The target is a DUF2442 domain-containing protein from Butyribacter, possibly just one domain of it: MFYHVKTVTPKDNFILSVLFTDGVKTEYDIKPLFDKWEVFNDLKTIPGLYQQVKVDAGGFGISWNDNIDLASEELRLNGVICTDNNILKITAAKVVGNYILLLTFSSGEKRIFDATQLTGPAYEPLKDINIFENFKLSHGVITWMDEEIDCAPEYMYKNSYEYTELNISKQKV

The starting design is a 71-residue minibinder: SRIEEVLEMIDRLIEALESGAVFEIPEEFKREFGGEVEFYINQKTEADKRRAARVLLYHLKNQFEALKAQQ

A model of the two together, with the target as the first chain:
Amino acid sequence: MFYHVKTVTPKDNFILSVLFTDGVKTEYDIKPLFDKWEVFNDLKTIPGLYQQVKVDAGGFGISWNDNIDLASEELRLNGVICTDNNILKITAAKVVGNYILLLTFSSGEKRIFDATQLTGPAYEPLKDINIFENFKLSHGVITWMDEEIDCAPEYMYKNSYEYTELNISKQKV
Amino acid sequence: SRIEEVLEMIDRLIEALESGAVFEIPEEFKREFGGEVEFYINQKTEADKRRAARVLLYHLKNQFEALKAQQ
């Protein structure tokens, strides 16, 4: 599934406010790109260029000119998700497999997260599948061991896969 | 039933994937779930492909188990 940009608003300090057609909003910081891609520095040096950003046909991205653009997927997955209170939260979670969580986010989206990517000393207790499965959802955050272990909703969003319910007529079951 | 046949195929694929052996999605699975397989096919590394496959297979298993329960 592709994300479709509805509007883009260039804010101060090179922060983009991006609204998608499904109602999700992100804020995307362009500044890291200045060191990564030389052409993006034109946004700093050419008067008025940064403000000229437009949504590409079909919403598949945004462009400032023929040389400078960003894909809708980049804006969605690497931006900061905005909600009513401007903080991403998990509203529901279910174990659906071996270390696999089905998550519902405050954006309304469902995504699938593979917790085997949680590595390092802080997550060592999760190697016991019984500890992993005994998660709790506390104030929009997945926690384990009475909140001794947690994982940021934004991290889980960025490192998860889109969930799509099967269309029964499509599957011919 | 067809739902049970798909679940059996998914279970065999999960077993193969979790064994750690070389894994690839069978052609019959690609024909059945072409749209859903797309994100797996597009992964760039073997590690990313294996993670995408785990997510895909458990995603489909969860959905087909729910469909079976509705029969």

The binder's fourth helix lies across a mostly hydrophobic patch of target strands (Val96, Ile100, Ile112), with the acidic Asp114 at one edge and a loop running from Tyr161 to Leu166 alongside. Its third helix also meets that loop. Substitutions are always in the binder, and residues numbered above 71 are always the target's. All structures and changes in binding here are computed, and none has been confirmed by measurement.

Q: What is the expected binding outcome of Glu18Leu/Glu36Phe/Arg51Trp/Val55Gln?

A: Binding is predicted to be much weaker than in the starting design. Arg51 normally forms a salt bridge with target Asp114 and a hydrogen bond to Thr116, while Val55 sits against Ile112 and Tyr161. Tryptophan gives up the charge, and glutamine brings a polar group into a greasy spot. Either could hurt, but the variant has no reliable pose to inspect.

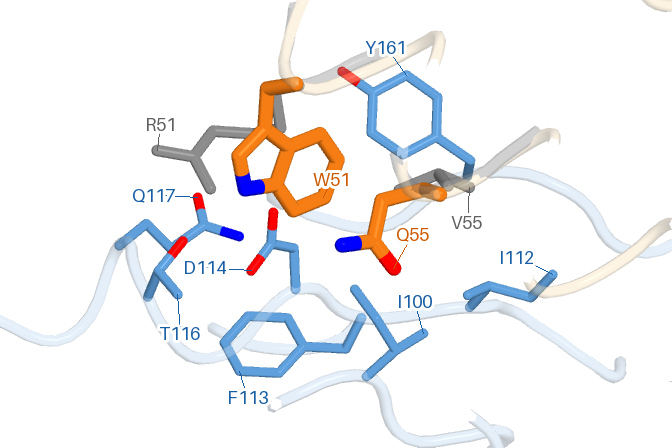
Arg51Trp and Val55Gln overlaid on the earlier pose near Ile112, Asp114 and Tyr161, with old side chains gray, new ones orange and target residues blue. Dashes in these pictures mark polar contacts in a single prediction; the text follows the consensus of the predictions, so the two can differ.

Q: Does Glu18Leu/Phe39Tyr/Asp48Asn favour binding or disfavour it?

A: It is predicted to disfavour it strongly. Phe39 rests on target Tyr161, whereas Glu18 and Asp48 only graze the target. The variant cannot be placed with confidence, and the old contacts do not explain why such modest changes cost so much.

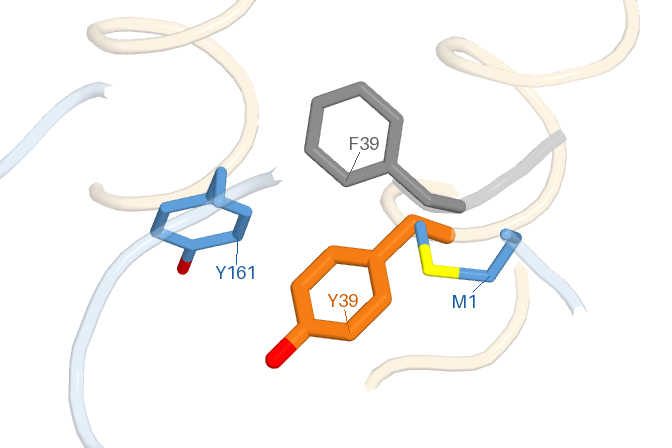
Phe39Tyr beside target Met1 and Tyr161.

Q: After Gly35Asp/Phe39Gln, does the binder attach better than before?

A: Yes, it is predicted to, and this becomes the running best. Gln39, on the third helix, keeps the contact with target Tyr161 and adds a hydrogen bond to the backbone of Glu162, which phenylalanine's ring cannot make. Asp35 has no lasting contact, so the new bond is the likelier explanation, though the two are not tested apart.

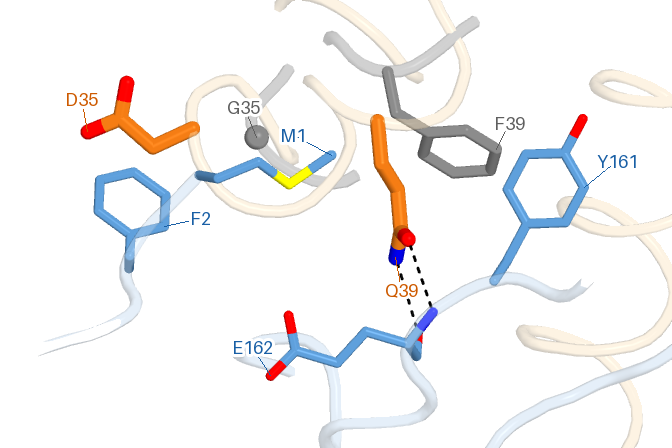
Phe39Gln and Gly35Asp with target Met1, Phe2, Tyr161 and Glu162.

Q: Were the binder to carry Glu38Ile/Gln39Met/Arg51Glu/Gln63Arg, how would it fare against the running best?

A: It is expected to fare far worse, with no dependable pose. Glu51 would put a negative charge next to target Asp114. Met39 cannot reproduce the hydrogen bond to Glu162, and Arg63 replaces a glutamine bonded to the backbone of Leu166. Three polar anchors change at once, so the blame cannot be divided.

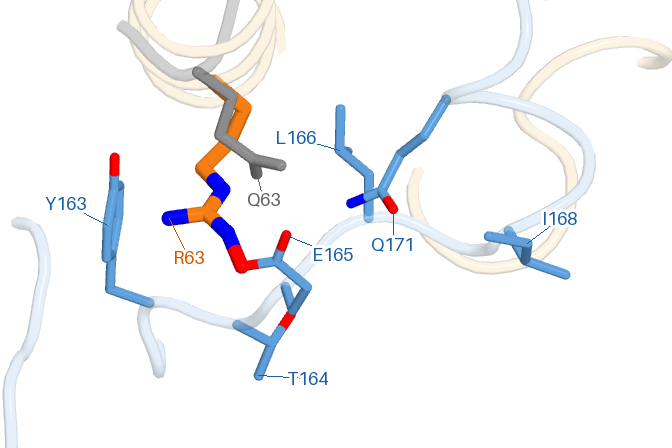
Gln63Arg beside target residues Tyr163 to Leu166.

Q: What does Arg2Asn/Glu38Tyr/Phe64Tyr do to affinity?

A: It lowers predicted affinity. Position 2 trades target Val173 for Gln171, Tyr38 finds no steady partner, and Tyr64 leans on Ile168 just as phenylalanine did. Elsewhere, Gln39 loses its backbone hydrogen bond and Glu36 leaves Leu166, so the cost may come from a loosened third helix.

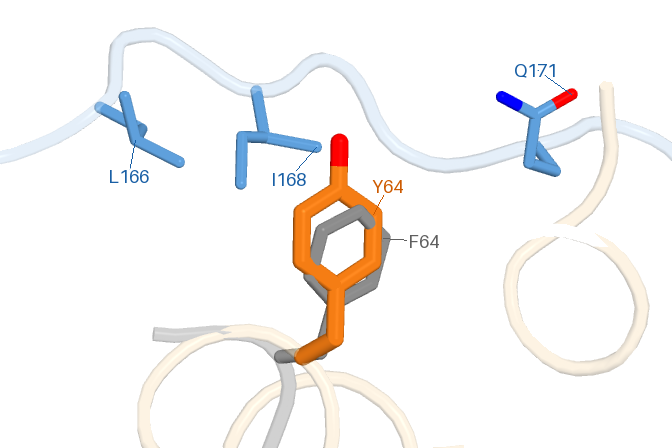
Phe64Tyr near target Leu166, Ile168 and Gln171.

Q: What outcome should we expect from Asp35Glu/Arg51Lys/Gln63Met?

A: The prediction is much weaker binding. Lys51 keeps the positive charge yet loses arginine's hold on target Asp114, Thr116 and Gln117, suggesting that the longer reach and forked tip of arginine matter. Met63 still lies along the target loop but cannot hydrogen-bond to the backbone of Leu166. Gln39 also comes away from that loop.

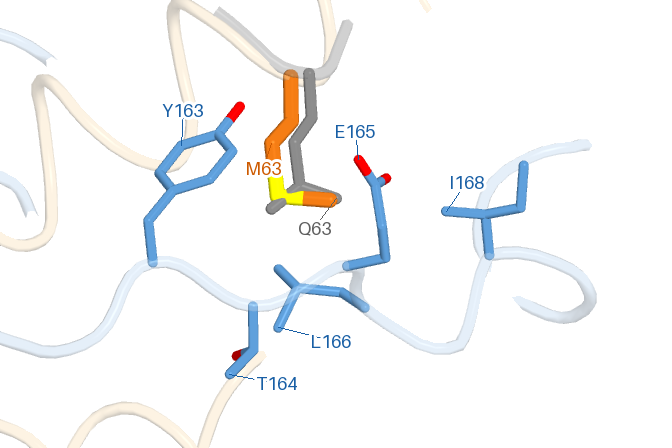
Gln63Met with target Tyr163, Thr164, Glu165 and Leu166.

Q: Does Val6Tyr/Glu38Arg/Asn62Phe/Phe64Leu help binding or hinder it?

A: It is predicted to help, and all four substitutions join the running best. On the fourth helix, Asn62 touched target Val96 and hydrogen-bonded to Lys94 and Tyr163. Phe62 gives up those bonds but nestles against all three residues and reaches Leu102 too. Position 64 shifts from Ile168 to Leu166, while Tyr6 and Arg38 make no steady contact. Covering more hydrophobic surface plausibly drives the gain, though no substitution is isolated.

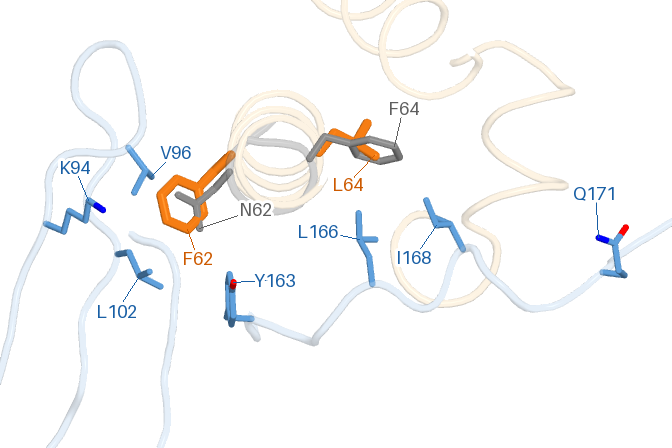
Asn62Phe and Phe64Leu among target Lys94, Val96, Leu102, Tyr163, Leu166 and Ile168.

Q: Would the binder attach better after Gln39Lys/Asp48Gly/Arg54Gln/Val55Glu?

A: No, it is expected to attach far less well, and no convincing pose emerges. Arg54 supplied a second salt bridge to target Asp114 and a hydrogen bond to the backbone of Asn98. Gln54 removes that charge, while Glu55 would push an acid against Ile112 and Tyr161. The glutamine that bonds to Glu162 goes too, leaving several plausible culprits.

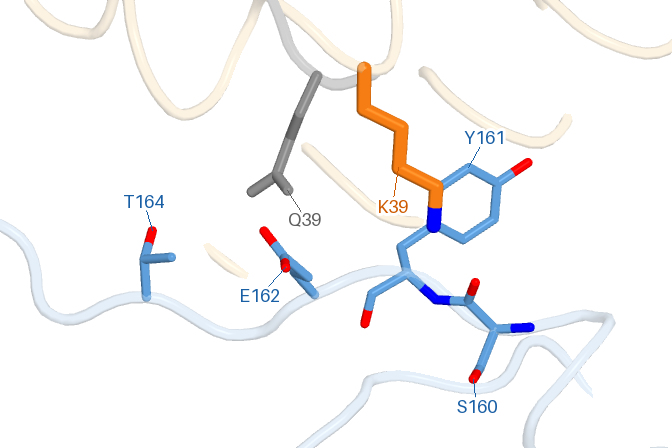
Gln39Lys overlaid on the earlier pose, near target Ser160, Tyr161, Glu162 and Thr164.

Q: How would Glu18Gln/Phe33Asn/Tyr40Glu/Ala52Asn fare relative to the running best?

A: Far worse, by prediction, and its placement is uncertain. In the running best, Glu18 hydrogen-bonds to target Asn98, Phe33 meets Leu166, and Tyr40 and Ala52 both touch Tyr161. Making those last three polar or charged probably strips away hydrophobic packing, and could also disturb the binder's own fold.

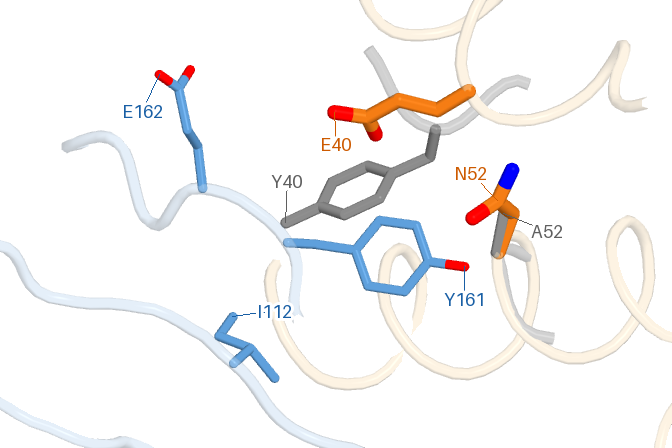
Tyr40Glu and Ala52Asn overlaid on the earlier pose, by target Ile112, Tyr161 and Glu162.

Q: What happens to affinity with Glu18Asn/Ala52Tyr/His59Phe?

A: Predicted affinity falls. Phe59, midway along the fourth helix, keeps histidine's contacts with target Ile112 and Tyr163 and adds Leu102, but loses the bond to Thr164's backbone. Tyr52 still touches only Tyr161, and Asn18 lets go of Asn98. Meanwhile Phe62 loses Leu102 and Gln39 loses its hydrogen bond, so the new rings may be crowding out existing contacts.

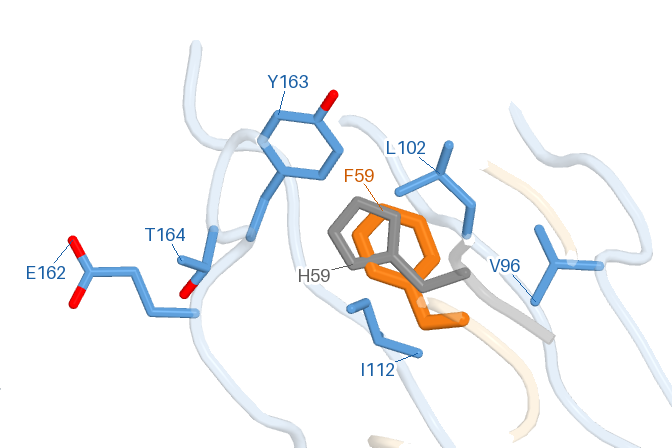
His59Phe surrounded by target Val96, Leu102, Ile112, Tyr163 and Thr164.

Q: What is the expected effect of Leu17Ile/His59Gly/Gln70Ala on binding?

A: Binding is predicted to improve, so these three are carried into the running best. Gly59 merely brushes target Ile112 and Tyr163 and lacks histidine's hydrogen bond to Thr164. Positions 17 and 70 have no steady contact before or after. Gln39 regains Tyr161, but other contacts are lost, so the contacts do not really explain the gain. Less bulk at 59 may let the helix settle more comfortably.

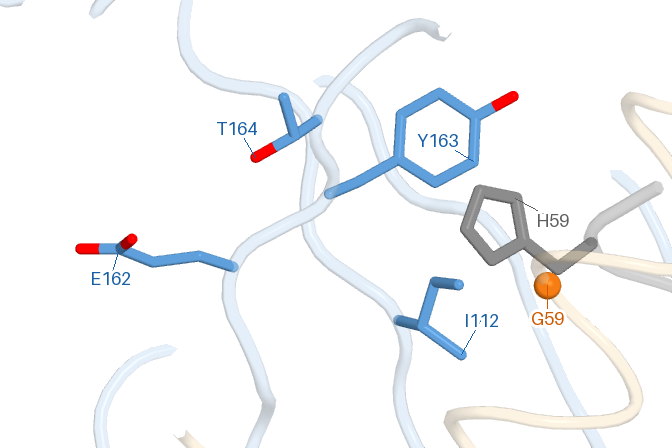
His59Gly opposite target Ile112, Glu162, Tyr163 and Thr164.

Q: Is binding favoured or disfavoured by Glu18Arg/Glu32Tyr/Leu60Met?

A: Strongly disfavoured, by prediction. Tyr32 picks up target Val173, but Met60 drops leucine's contact with Leu166, Arg18 finds no partner, and Phe62 slips off Leu102. Two new hydrogen bonds form elsewhere, so the contacts only partly account for a loss this large.

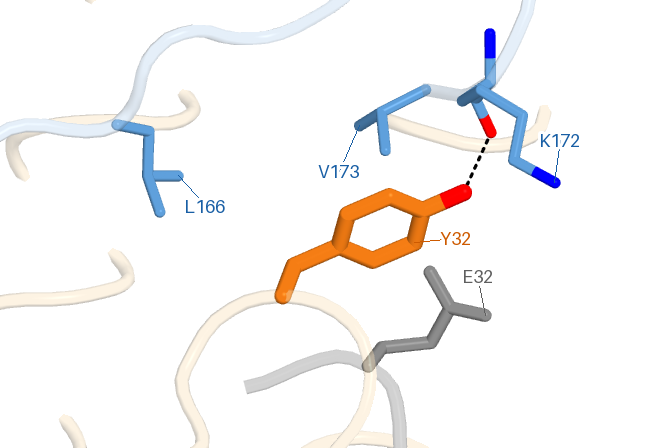
Glu32Tyr near target Leu166, Lys172 and Val173.

Q: With Glu8Ala/Tyr58Ile, does the binder attach any better?

A: No, it is expected to attach about as before, and the running best stays. Tyr58 covers target Gly97, Asn98 and Ile100, whereas Ile58 keeps Ile100 and turns to Val96. Arg54 loses its salt bridge, while Val55 and Leu56 gain contacts, perhaps balancing the loss. Position 8 stays clear of the target.

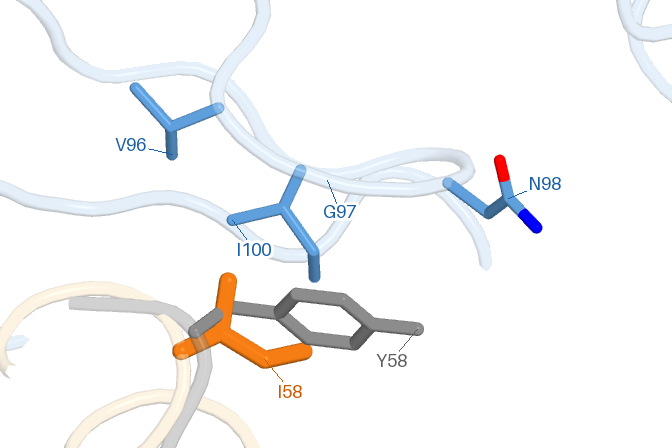
Tyr58Ile with target Val96, Gly97, Asn98 and Ile100.

Q: How would a binder carrying Asn42Ala/Glu46Pro/Tyr58Ile compare with the running best?

A: It is predicted to be about on par, so it is not adopted. Ile58 again settles on target Val96 and Ile100, and neither Ala42 nor Pro46 holds a contact. The same result with different companions suggests that position 58 can manage without an aromatic ring.

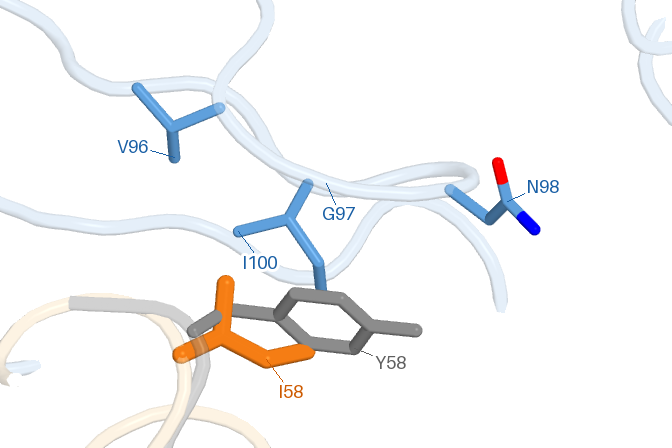
Tyr58Ile facing target Val96, Gly97, Asn98 and Ile100.

Q: What does Arg2Lys/Gln43Asn/Tyr58Phe/Gly59Thr do to affinity for the target?

A: It is predicted to lower it. Phe58 keeps all of tyrosine's contacts, but Lys2 loses target Val173 and Asn43 no longer grazes Tyr161. Thr59 presses on Ile112 and Tyr163, where glycine left room. That fits a preference for little bulk at 59, though the loss at position 2 could matter as well.

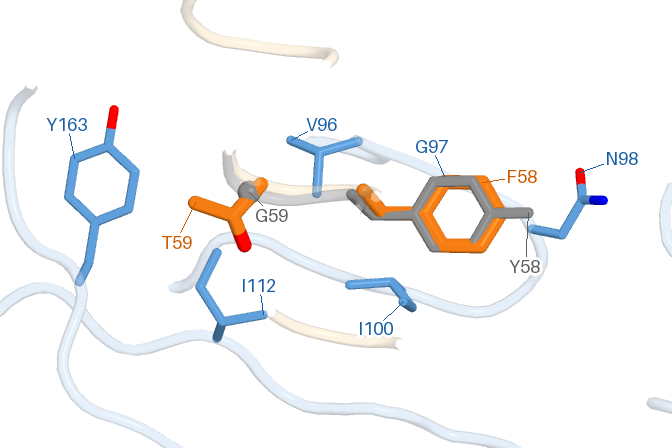
Tyr58Phe and Gly59Thr with target Gly97, Asn98, Ile100, Ile112 and Tyr163.

The best design overall combines Gly35Asp/Phe39Gln, Val6Tyr/Glu38Arg/Asn62Phe/Phe64Leu and Leu17Ile/His59Gly/Gln70Ala. It is predicted to bind far better than the start, with a confidently modelled interface.

Its sequence is: SRIEEYLEMIDRLIEAIESGAVFEIPEEFKREFGDEVRQYINQKTEADKRRAARVLLYGLKFQLEALKAAQ

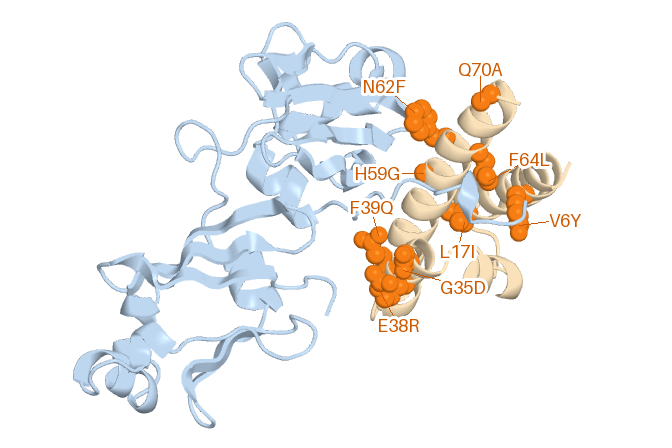
The final complex, with the target pale blue, the binder pale orange and side chains that differ from the start as orange spheres.

So what does this target want? The predictions favour arginines at binder positions 51 and 54, paired with target Asp114, and glutamines at 39 and 63, hydrogen-bonded to the backbone of the Tyr161 to Leu166 loop. Between these anchors they favour hydrophobic packing: Val55 on Ile112 and Tyr161, tyrosine or isoleucine at 58 on Ile100, phenylalanine at 62 on Val96 and Leu102, and Phe33, Leu60 and Leu64 around Leu166. Glycine appears to suit position 59.

The predictions argue against replacing Arg51, even with lysine, against methionine in place of the anchoring glutamines, and against polar residues at 55 or extra bulk at 52 and 59. Every variant that changes Glu18 also does worse, despite its light contact. Because substitutions always arrive in groups, these preferences are inferences from the whole pattern rather than proof for any single residue.